The target is an NlpC/P60 domain-containing protein from Coriobacteriales: MADSPRAEDAPDPETERLRRLEVLLARRGLPMRRLATGRGHVPEELASASRDQRSLVVHAKGFPWPGPNGCAAWVEGVFQWFGLGLERGDARALYERHCTLTDPGDLRVGMIVAVPRCPASPQAARHGHVGIYVGDGMVMDSADHGVRTVPLALWYGAYGAWEQPRWGWMRGVALA

The starting antibody Fv (heavy chain H: and light chain L:, each numbered sequentially; target residues carry no prefix): VH: EVQLVESGGGLVQPGGSLRLSCAASGFTISGYLIHWVRQAPGKGLEWVGWIIAGLGMKDYADSVKGRFTISADTSKNTAYLQMNSLRAEDTAVYYCARGNQYLDYWGQGTLVTVSS VL: DIQMTQSPSSLSASVGDRVTITCRASQDISYLLAWYQQKPGKAPKLLIYSADDLESGVPSRFSGSGSGTDFTLTISSLQPEDFATYYCQQSAYARLTFGQGTKVEIK

This is the structural model for those sequences.
């Protein structure tokens, strides 16, 4: 790195993505400070969600990790077990079929959140990445070492470098 | 009419192997989880495992993991339970059941006896 | 794994009695609980899903209640055909677990 001290001052891709997300969320009325820390915001979104939305989140927590490179299979398995029927494909396919929303004000507990490609790995560049929004600024997804729960802001920054993340109801079935 | 019919039960020696079949009709197995549940004589129900044939995903109870394998042939609309390294405590009626989170249709069961 | 404990293990009651069976989960399972009836020599039959939703074709004398860790199956007026063993089952975790069963005998 030819510019060692000043290169540390340059915006890195994650910082730029988080800044863009902060602006986007502010324009839609969702404050960033709780999302970035992983803390829920008031009111508690999951606790006030519908019975079906809460049930889906419980199922996501109870569904086994499918191994590495299984982000779409995990989401598809959760929804199959929840009862919405068989869905097949990679995260790109789920994104293209089900994810039309980009406004944080439209995001609801139980929607999938996806990108059709991202630079996180060669597999993610080819197949994308997908998770489930579980309320209070948090996303669950299947990653290389297990199923995790991460702040949406960090998820968006990590996976949104190439394509804007979108969200939607799996198979178009609104849970709320 | 939804039906599940188990077959393949019988008498087997400890250490032996046996393959059970679960033939489904009235629905397509790829659209559901297919579970195996067993019941030892005079005992309660014990979940054995499930398969999601459409996604190729499976899970097993710890008591059978490594010894039992669930598979499916979607062209025959049939699930299978391959049981290896059988033990006396595996003696039970084995049911297959359809459901996602709750088991709404069950087969009649097939008896597996592992004599010591 | 989630452990499911039923109480009582068995009971005897007369036709017309109100019968209550309880099921306790070792951790919070929300409302993700089913009840099954099994008659001798037969496969189990789903009675109730989601703690309190009656399966189609199940008589209205059966009802379920509870959430979290404590659940109840009630038979409001026991009939002779209700002689059976009853099992609860949690579905909050994909590794399903059943209660040990409650045998109901008609006096």
């Amino acid at each position: 790195m030819a510019d060692s001290p000043r290169a540390e001052d340059a915006p890195d891709p994650e910082t730029e993505r988080l800044r863009r997300l902060e602006v986007l969320l502010a324009r839609r009325g969702l404050p960033m400070r709780r999302l970035a820390t992983g803390r829920g915001h008031v009111p508690e979104e999951l606790a006030s969600a519908s019975r079906d939305q809460r049930s889906l989140v419980v199922h996501a927590k109870g569904f086994p990790w499918p191994g590495p490179n299984g982000c779409a299979a995990w989401v598809e398995g959760v929804f199959q077990w929840f009862g919405l029927g068989l869905e097949r494909g990679d995260a790109r396919a789920l994104y293209e079929r089900h994810c039309t929303l980009t406004d944080p004000g439209d995001l609801r507990v139980g929607m999938i959140v996806a990108v059709p490609r991202c630079p996180a790995s060669p597999q993610a560049a080819r197949h994308g990445h997908v998770g489930i929004y579980v309320g209070d600024g948090m996303v669950m997804d299947s990653a290389d070492h297990g199923v995790r729960t991460v702040p949406l802001a960090l998820w968006y920054g990590a996976y949104g470098a190439w394509e804007q993340p979108r969200w939607g109801w799996m198979r178009g079935v609104a849970l709320a | 009419e939804v039906q599940l019919v188990e077959s393949g039960g019988g008498l087997v020696q400890p250490g032996g192997s046996l393959r059970l079949s679960c033939a489904a009709s009235g629905f397509t197995i790829s659209g559901y989880l297919i579970h195996w549940v067993r019941q030892a004589p005079g005992k309660g129900l014990e979940w054995v495992g499930w398969i999601i044939a459409g996604l190729g995903m499976k899970d097993y109870a710890d008591s059978v993991k490594g010894r039992f394998t669930i598979s499916a042939d979607t062209s025959k609309n049939t699930a299978y339970l391959q049981m290896n390294s059988l033990r006396a405590e595996d003696t039970a009626v084995y049911y297959c059941a359809r459901g996602n989170q709750y088991l709404d249709y069950w087969g009649q069961g097939t008896l597996v006896t592992v004599s010591s | 794994d989630i452990q499911m404990t039923q109480s009582p293990s068995s009971l005897s009651a007369s036709v017309g009695d109100r019968v209550t069976i309880t099921c306790r989960a070792s951790q919070d399972i929300s409302y993700l609980l089913a009840w099954y009836q099994q008659k001798p020599g037969k496969a189990p039959k789903l009675l109730i899903y989601s703690a309190d939703d009656l399966e189609s074709g199940v008589p209205s004398r059966f009802s379920g209640s509870g959430s979290g860790t404590d659940f109840t199956l009630t038979i409001s007026s026991l009939q002779p055909e209700d002689f059976a063993t009853y099992y609860c089952q949690q579905s909050a975790y994909a590794r399903l677990t059943f209660g040990q069963g409650t045998k109901v005998e008609i006096k």

All structures and binding effects here are computed, and none has been measured in a laboratory.

What does H:L33→F + H:G54→N + L:Y93→I do to the starting design? Computed binding goes up, and this variant becomes the template for further substitutions. The leucine in CDR-H1 touches only W81, whereas phenylalanine also reaches F63 and Q80, plausibly because a broad ring suits this aromatic patch. H:N54 settles against L86, while L:I93 loosens the tyrosine's contact with G62. With the substitutions made together, none can claim the credit alone.

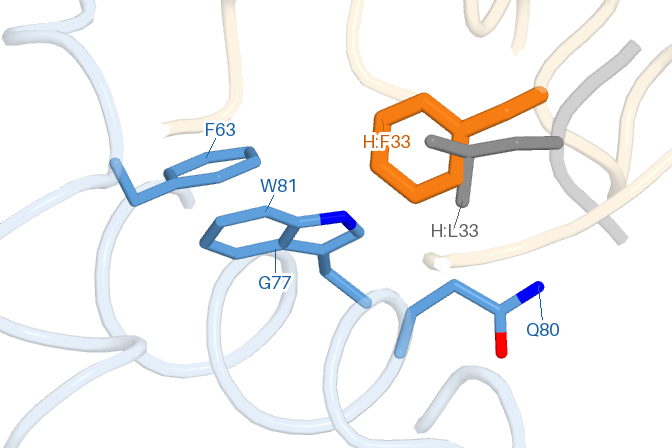
H:L33→F beside F63, Q80 and W81, with the old side chain gray, the new one orange and target residues blue. In every panel, a dashed line is a polar contact in that particular model; only those that persist from model to model count as bonds in the text.

How does H:Q101→N + L:S30→D + L:Y31→S fare? Predicted affinity increases, so this is the new template. In CDR-H3, the shorter amide trades a hydrogen bond to the F82 backbone for one to H59, and its own backbone bonds with that of W81. In CDR-L1, L:D30 forms a salt bridge with R54. These additions may outweigh the lost tyrosine contacts with R51, D52 and S55.

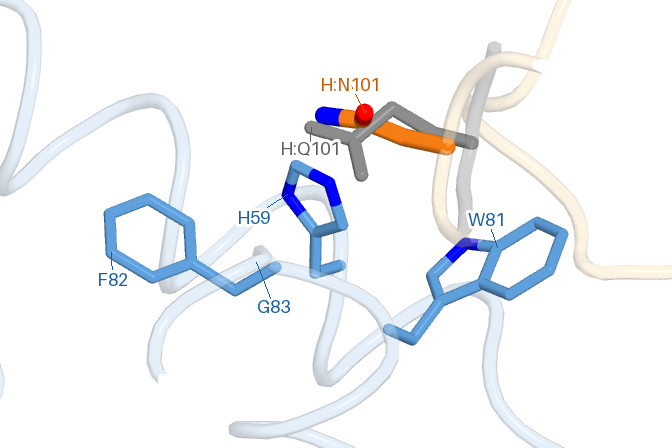
H:Q101→N with H59, W81 and F82.

What about H:I52→L + H:M57→I + H:N100→I? This is expected to hurt, and the template stays. Branched H:I57 in CDR-H2 keeps F63 and P66 but misses P64, which the flexible methionine reaches. H:I100 only grazes W81 and G83, where asparagine fits closely, and H:L52 shifts contact from L86 to Q80.

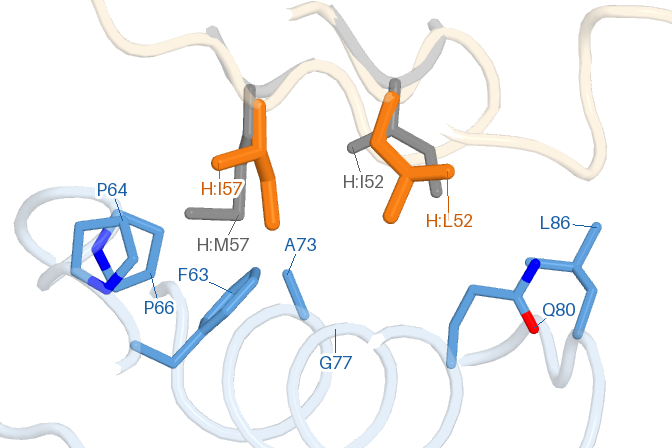
H:M57→I and H:I52→L near F63, P64, P66, Q80 and L86.

Does H:I29→V + H:G31→N + H:I52→L make a difference? Computed binding is about level, and the variant is set aside. H:29 has no lasting target contact either way, and H:31 bonds to Q80 through its backbone, which asparagine can do as well as glycine. H:L52 again swaps L86 for Q80, suggesting that it was not the main problem in the previous variant.

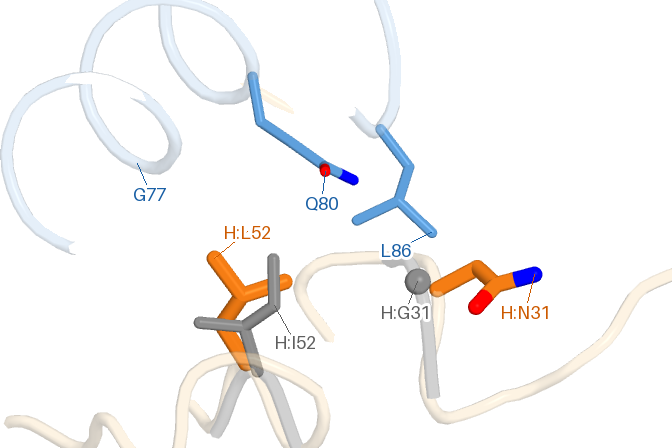
H:G31→N and H:I52→L near Q80 and L86.

What follows from H:W50→F + H:M57→A + H:N100→L? The result is a large predicted loss, and the template is unchanged. The model cannot place this variant reliably, so its contacts are unknown. In the template, H:W50 and H:M57 together cover F63 and P64, and shrinking both probably removes much of that hydrophobic contact.

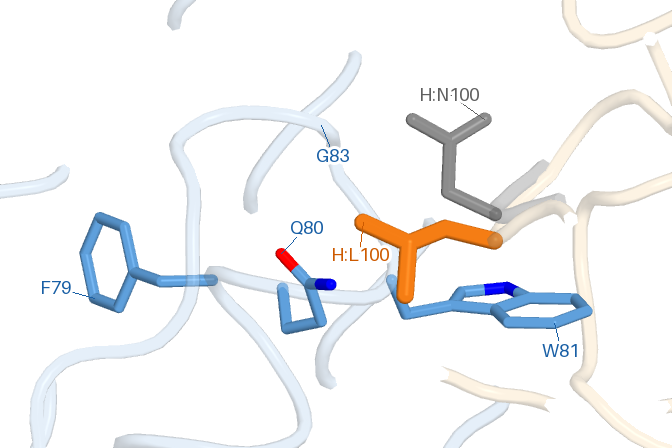
H:N100→L near W81 and G83, with the variant laid onto the template's pose.

How does the interface respond to H:N100→R + L:L32→I + L:L96→D? Predicted affinity decreases, so these are dropped. H:R100 and L:I32 keep their predecessors' partners, but L:D96 in CDR-L3 scarcely reaches W81. A charged carboxylate is likely a poor replacement for leucine against an indole ring.

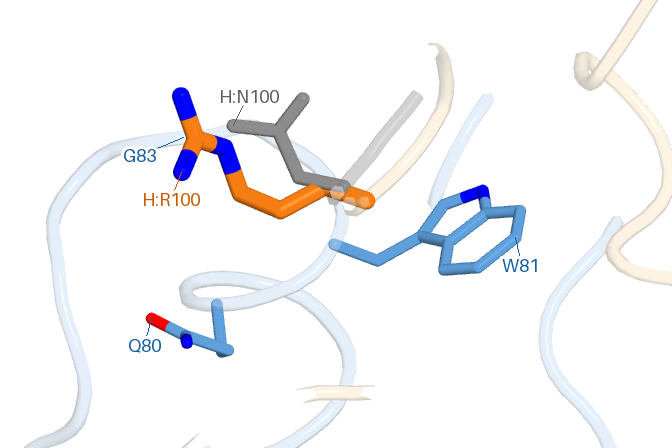
H:N100→R with Q80, W81 and G83.

And H:N100→Q + L:D53→G + L:S91→G? By the model, this variant is less likely to bind, and it is not kept. H:Q100 loses G83, and L:G53 gives up a faint contact with R51. L:S91 rests against W81 and bonds to it through the backbone, while glycine does neither. H:H35 also loses W81, so weaker enclosure of that tryptophan may be the cost.

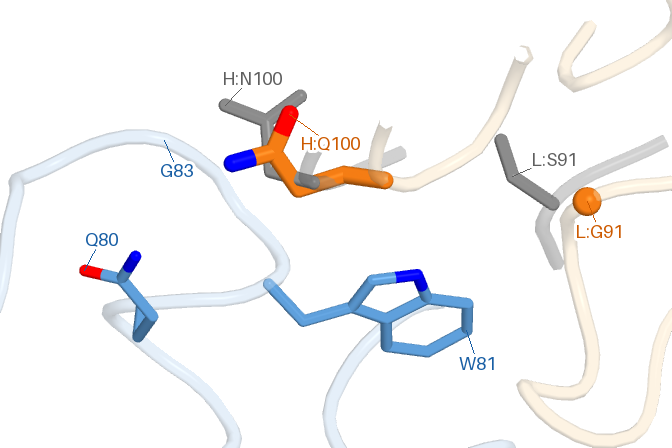
H:N100→Q and L:S91→G around W81 and G83.

Where does H:G31→L + H:N101→I + L:I93→T lead? Computed binding goes down sharply, leaving the template in place. H:L31 retains the backbone bond to Q80, and L:T93 sits closer to G62. H:I101 still touches H59, but its hydrocarbon side chain cannot hydrogen-bond to it, and the backbone bond with W81 disappears too. That lost polar pairing is a likely contributor.

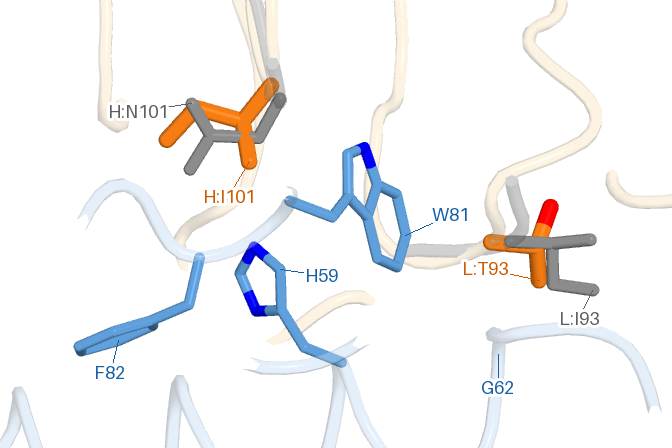
H:N101→I and L:I93→T near H59, G62 and W81.

What happens with H:Y32→S + H:F33→L + H:M57→I? It is expected to hurt badly and is discarded. H:32 only brushes Q80 in either form. Returning to H:L33 loses F63, and H:I57 again misses P64, although it picks up A73. Both results point to the value of covering F63 and P64 fully.

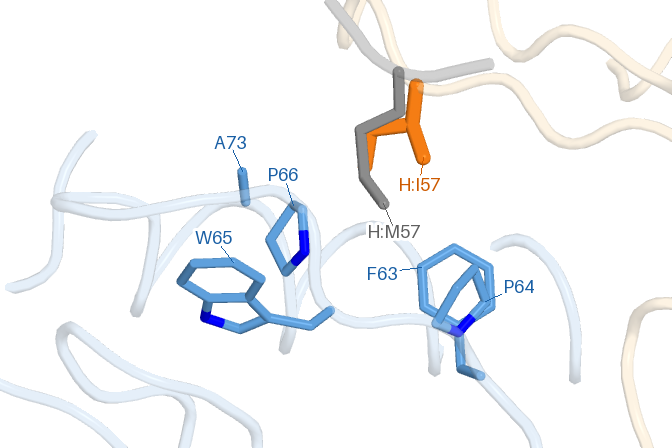
H:M57→I with F63, P64, P66 and A73.

What is the effect of H:G31→N + H:Y102→G + H:D104→G? It brings a predicted gain and becomes the template. H:N31 keeps the Q80 bond and takes over contact with L86 from H:N54. Neither H:102 nor H:104 contacts the target steadily, yet their loop's bonds change: H:N100 now bonds to the Q80 backbone, and H:N101 to that of F82 instead of W81. Since H:N31 brought no gain in an earlier combination, the glycines may help by letting CDR-H3 resettle.

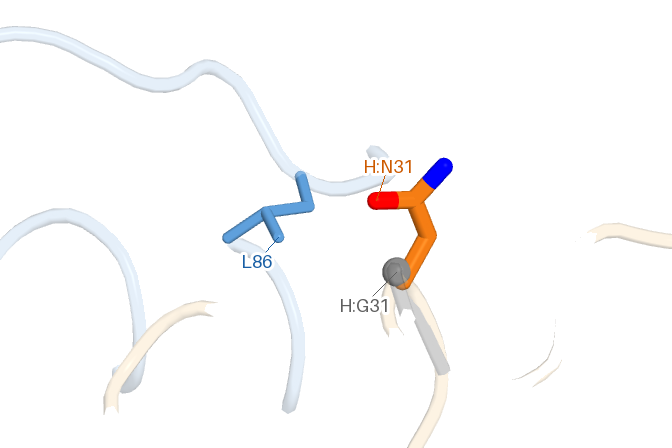
H:G31→N beside L86.

What comes of H:N54→I + H:L55→T + L:D52→Y? Predicted affinity falls, and the template stands. H:I54 touches L86 and R88 but lacks the backbone bond to R88. The smaller, polar H:T55 abandons leucine's contacts with A73, E76 and L86. In CDR-L2, neutral L:Y52 can lie against R51 but cannot replace the salt bridge.

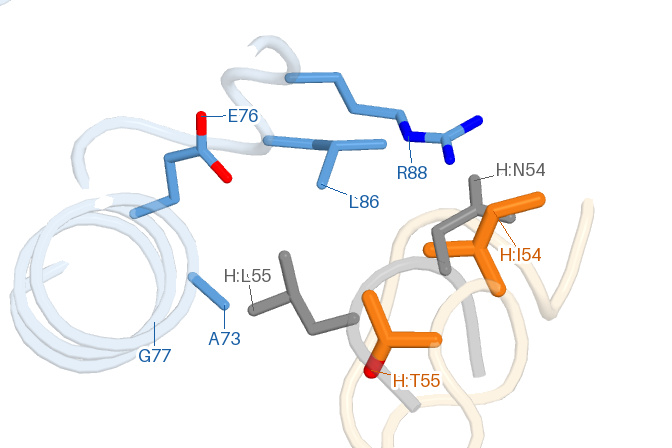
H:N54→I and H:L55→T near A73, E76, L86 and R88.

Does H:N31→S + H:N54→G + L:I93→E shift the balance? Computed binding hardly moves, so the template is retained. H:S31 preserves the Q80 and L86 contacts, and L:93 stays marginal. H:G54 loses its hold on R88 while H:I52 gains L86, so this edge of the interface appears forgiving.

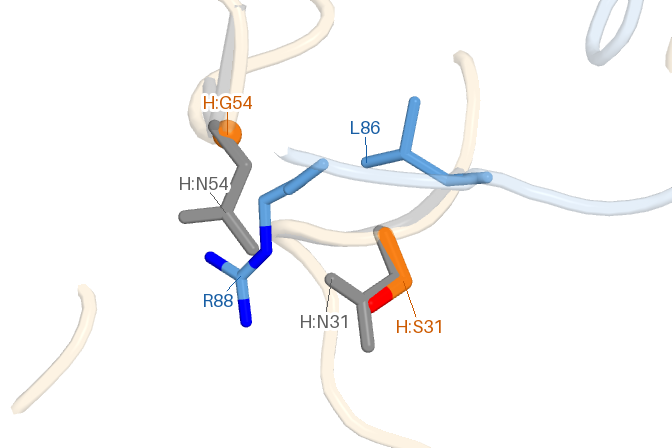
H:N31→S and H:N54→G beside L86 and R88.

How about H:L55→M + L:D30→T + L:S31→W? The model makes this far less likely to bind, and it is left behind. H:M55 keeps E76 but trades A73 and L86 for G77 and Q80, and H:N54 loses its bond to R88. L:T30 still touches V58, as the aspartate does, whose R54 salt bridge is already absent in this template. Bulky L:W31 adds contact with R51 and R54, so touching more of the target does not guarantee a predicted gain.

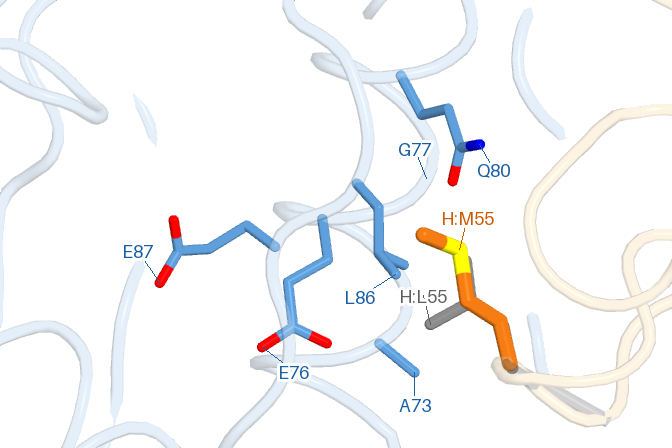
H:L55→M with A73, E76, G77, Q80 and L86.

What does H:M57→F + L:D30→Q + L:L96→M bring? Predicted affinity drops steeply, and nothing is carried forward. H:F57 keeps methionine's partners and adds W65, but nearby H:L55 loses A73 and H:N54 its R88 bond, perhaps because the rigid ring displaces the loop. L:Q30 retains V58, while L:M96 slips away from W81. The contacts do not fully explain the size of the drop.

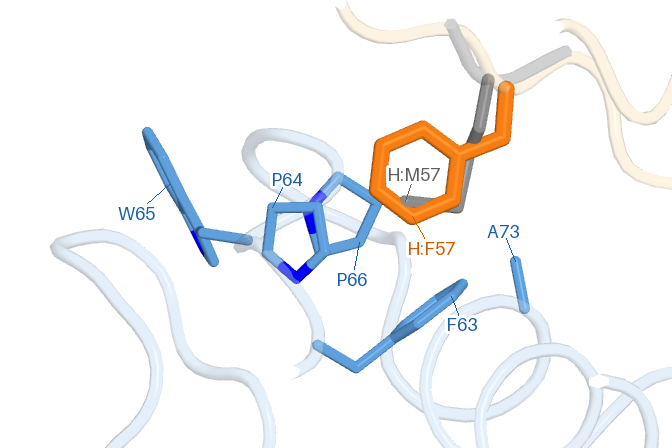
H:M57→F with F63, P64, W65 and P66.

How does H:W50→N + H:G99→W + L:D52→W turn out? The predicted loss is large, and the template remains. H:N50 no longer holds F63 or P64, and L:W52 forfeits the R51 salt bridge. H:W99 gains contact and a hydrogen bond with W81, but may crowd its neighbors: H:H35 loses W81, and H:N31 and H:F33 lose their hold on Q80.

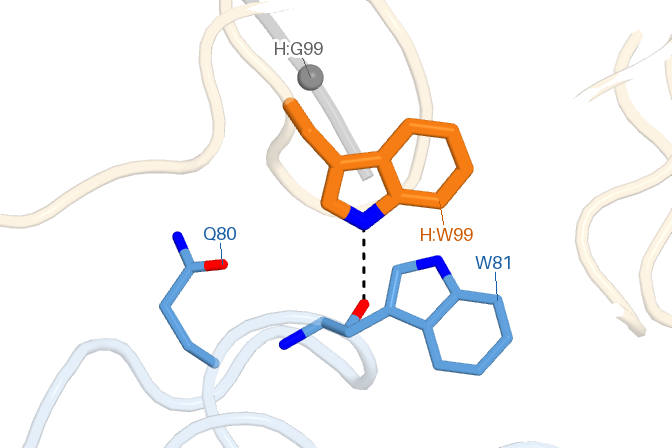
H:G99→W beside Q80 and W81.

The best design carries H:G31→N + H:L33→F + H:G54→N + H:Q101→N + H:Y102→G + H:D104→G + L:S30→D + L:Y31→S + L:Y93→I. Its modelled interface is confident, and its computed binding is far above that of the start.

Its sequence is: VH: EVQLVESGGGLVQPGGSLRLSCAASGFTISNYFIHWVRQAPGKGLEWVGWIIANLGMKDYADSVKGRFTISADTSKNTAYLQMNSLRAEDTAVYYCARGNNGLGYWGQGTLVTVSS VL: DIQMTQSPSSLSASVGDRVTITCRASQDIDSLLAWYQQKPGKAPKLLIYSADDLESGVPSRFSGSGSGTDFTLTISSLQPEDFATYYCQQSAIARLTFGQGTKVEIK

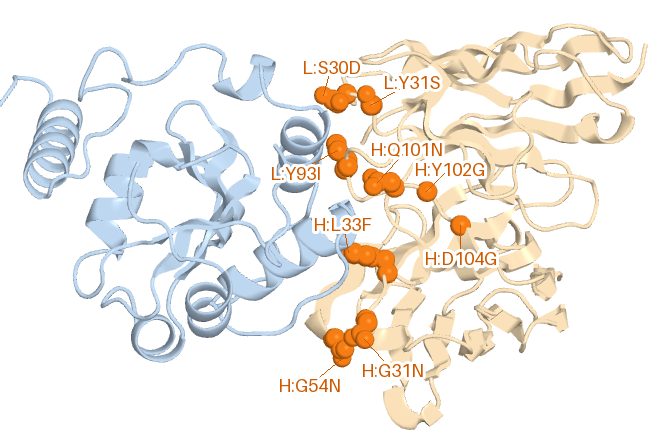
The final complex, with the target pale blue, the binder pale orange and side chains that differ from the start as orange spheres.

The predictions favor a close hydrophobic fit around the target's W81 and its F63, P64 and P66 patch. That means aromatic rings at H:33 and H:50, flexible methionine at H:57, and leucine at L:96, with H:H35, L:S91 and L:A94 also engaging W81. Leucine at H:55 covers A73, E76 and L86, and L:L32 covers V58 and H59.

Short amides at H:100 and H:101 suit H59 and the backbone of Q80 and F82, possibly aided by glycines later in the loop, while aspartates at L:52 and L:53 pair with R51. H:31, H:54 and L:93 appear more tolerant. Although no substitution is tested alone, the predictions argue against shrinking H:W50, replacing H:M57, H:L55 or the CDR-H3 asparagines, removing the charge facing R51, and adding bulk merely to gain contact.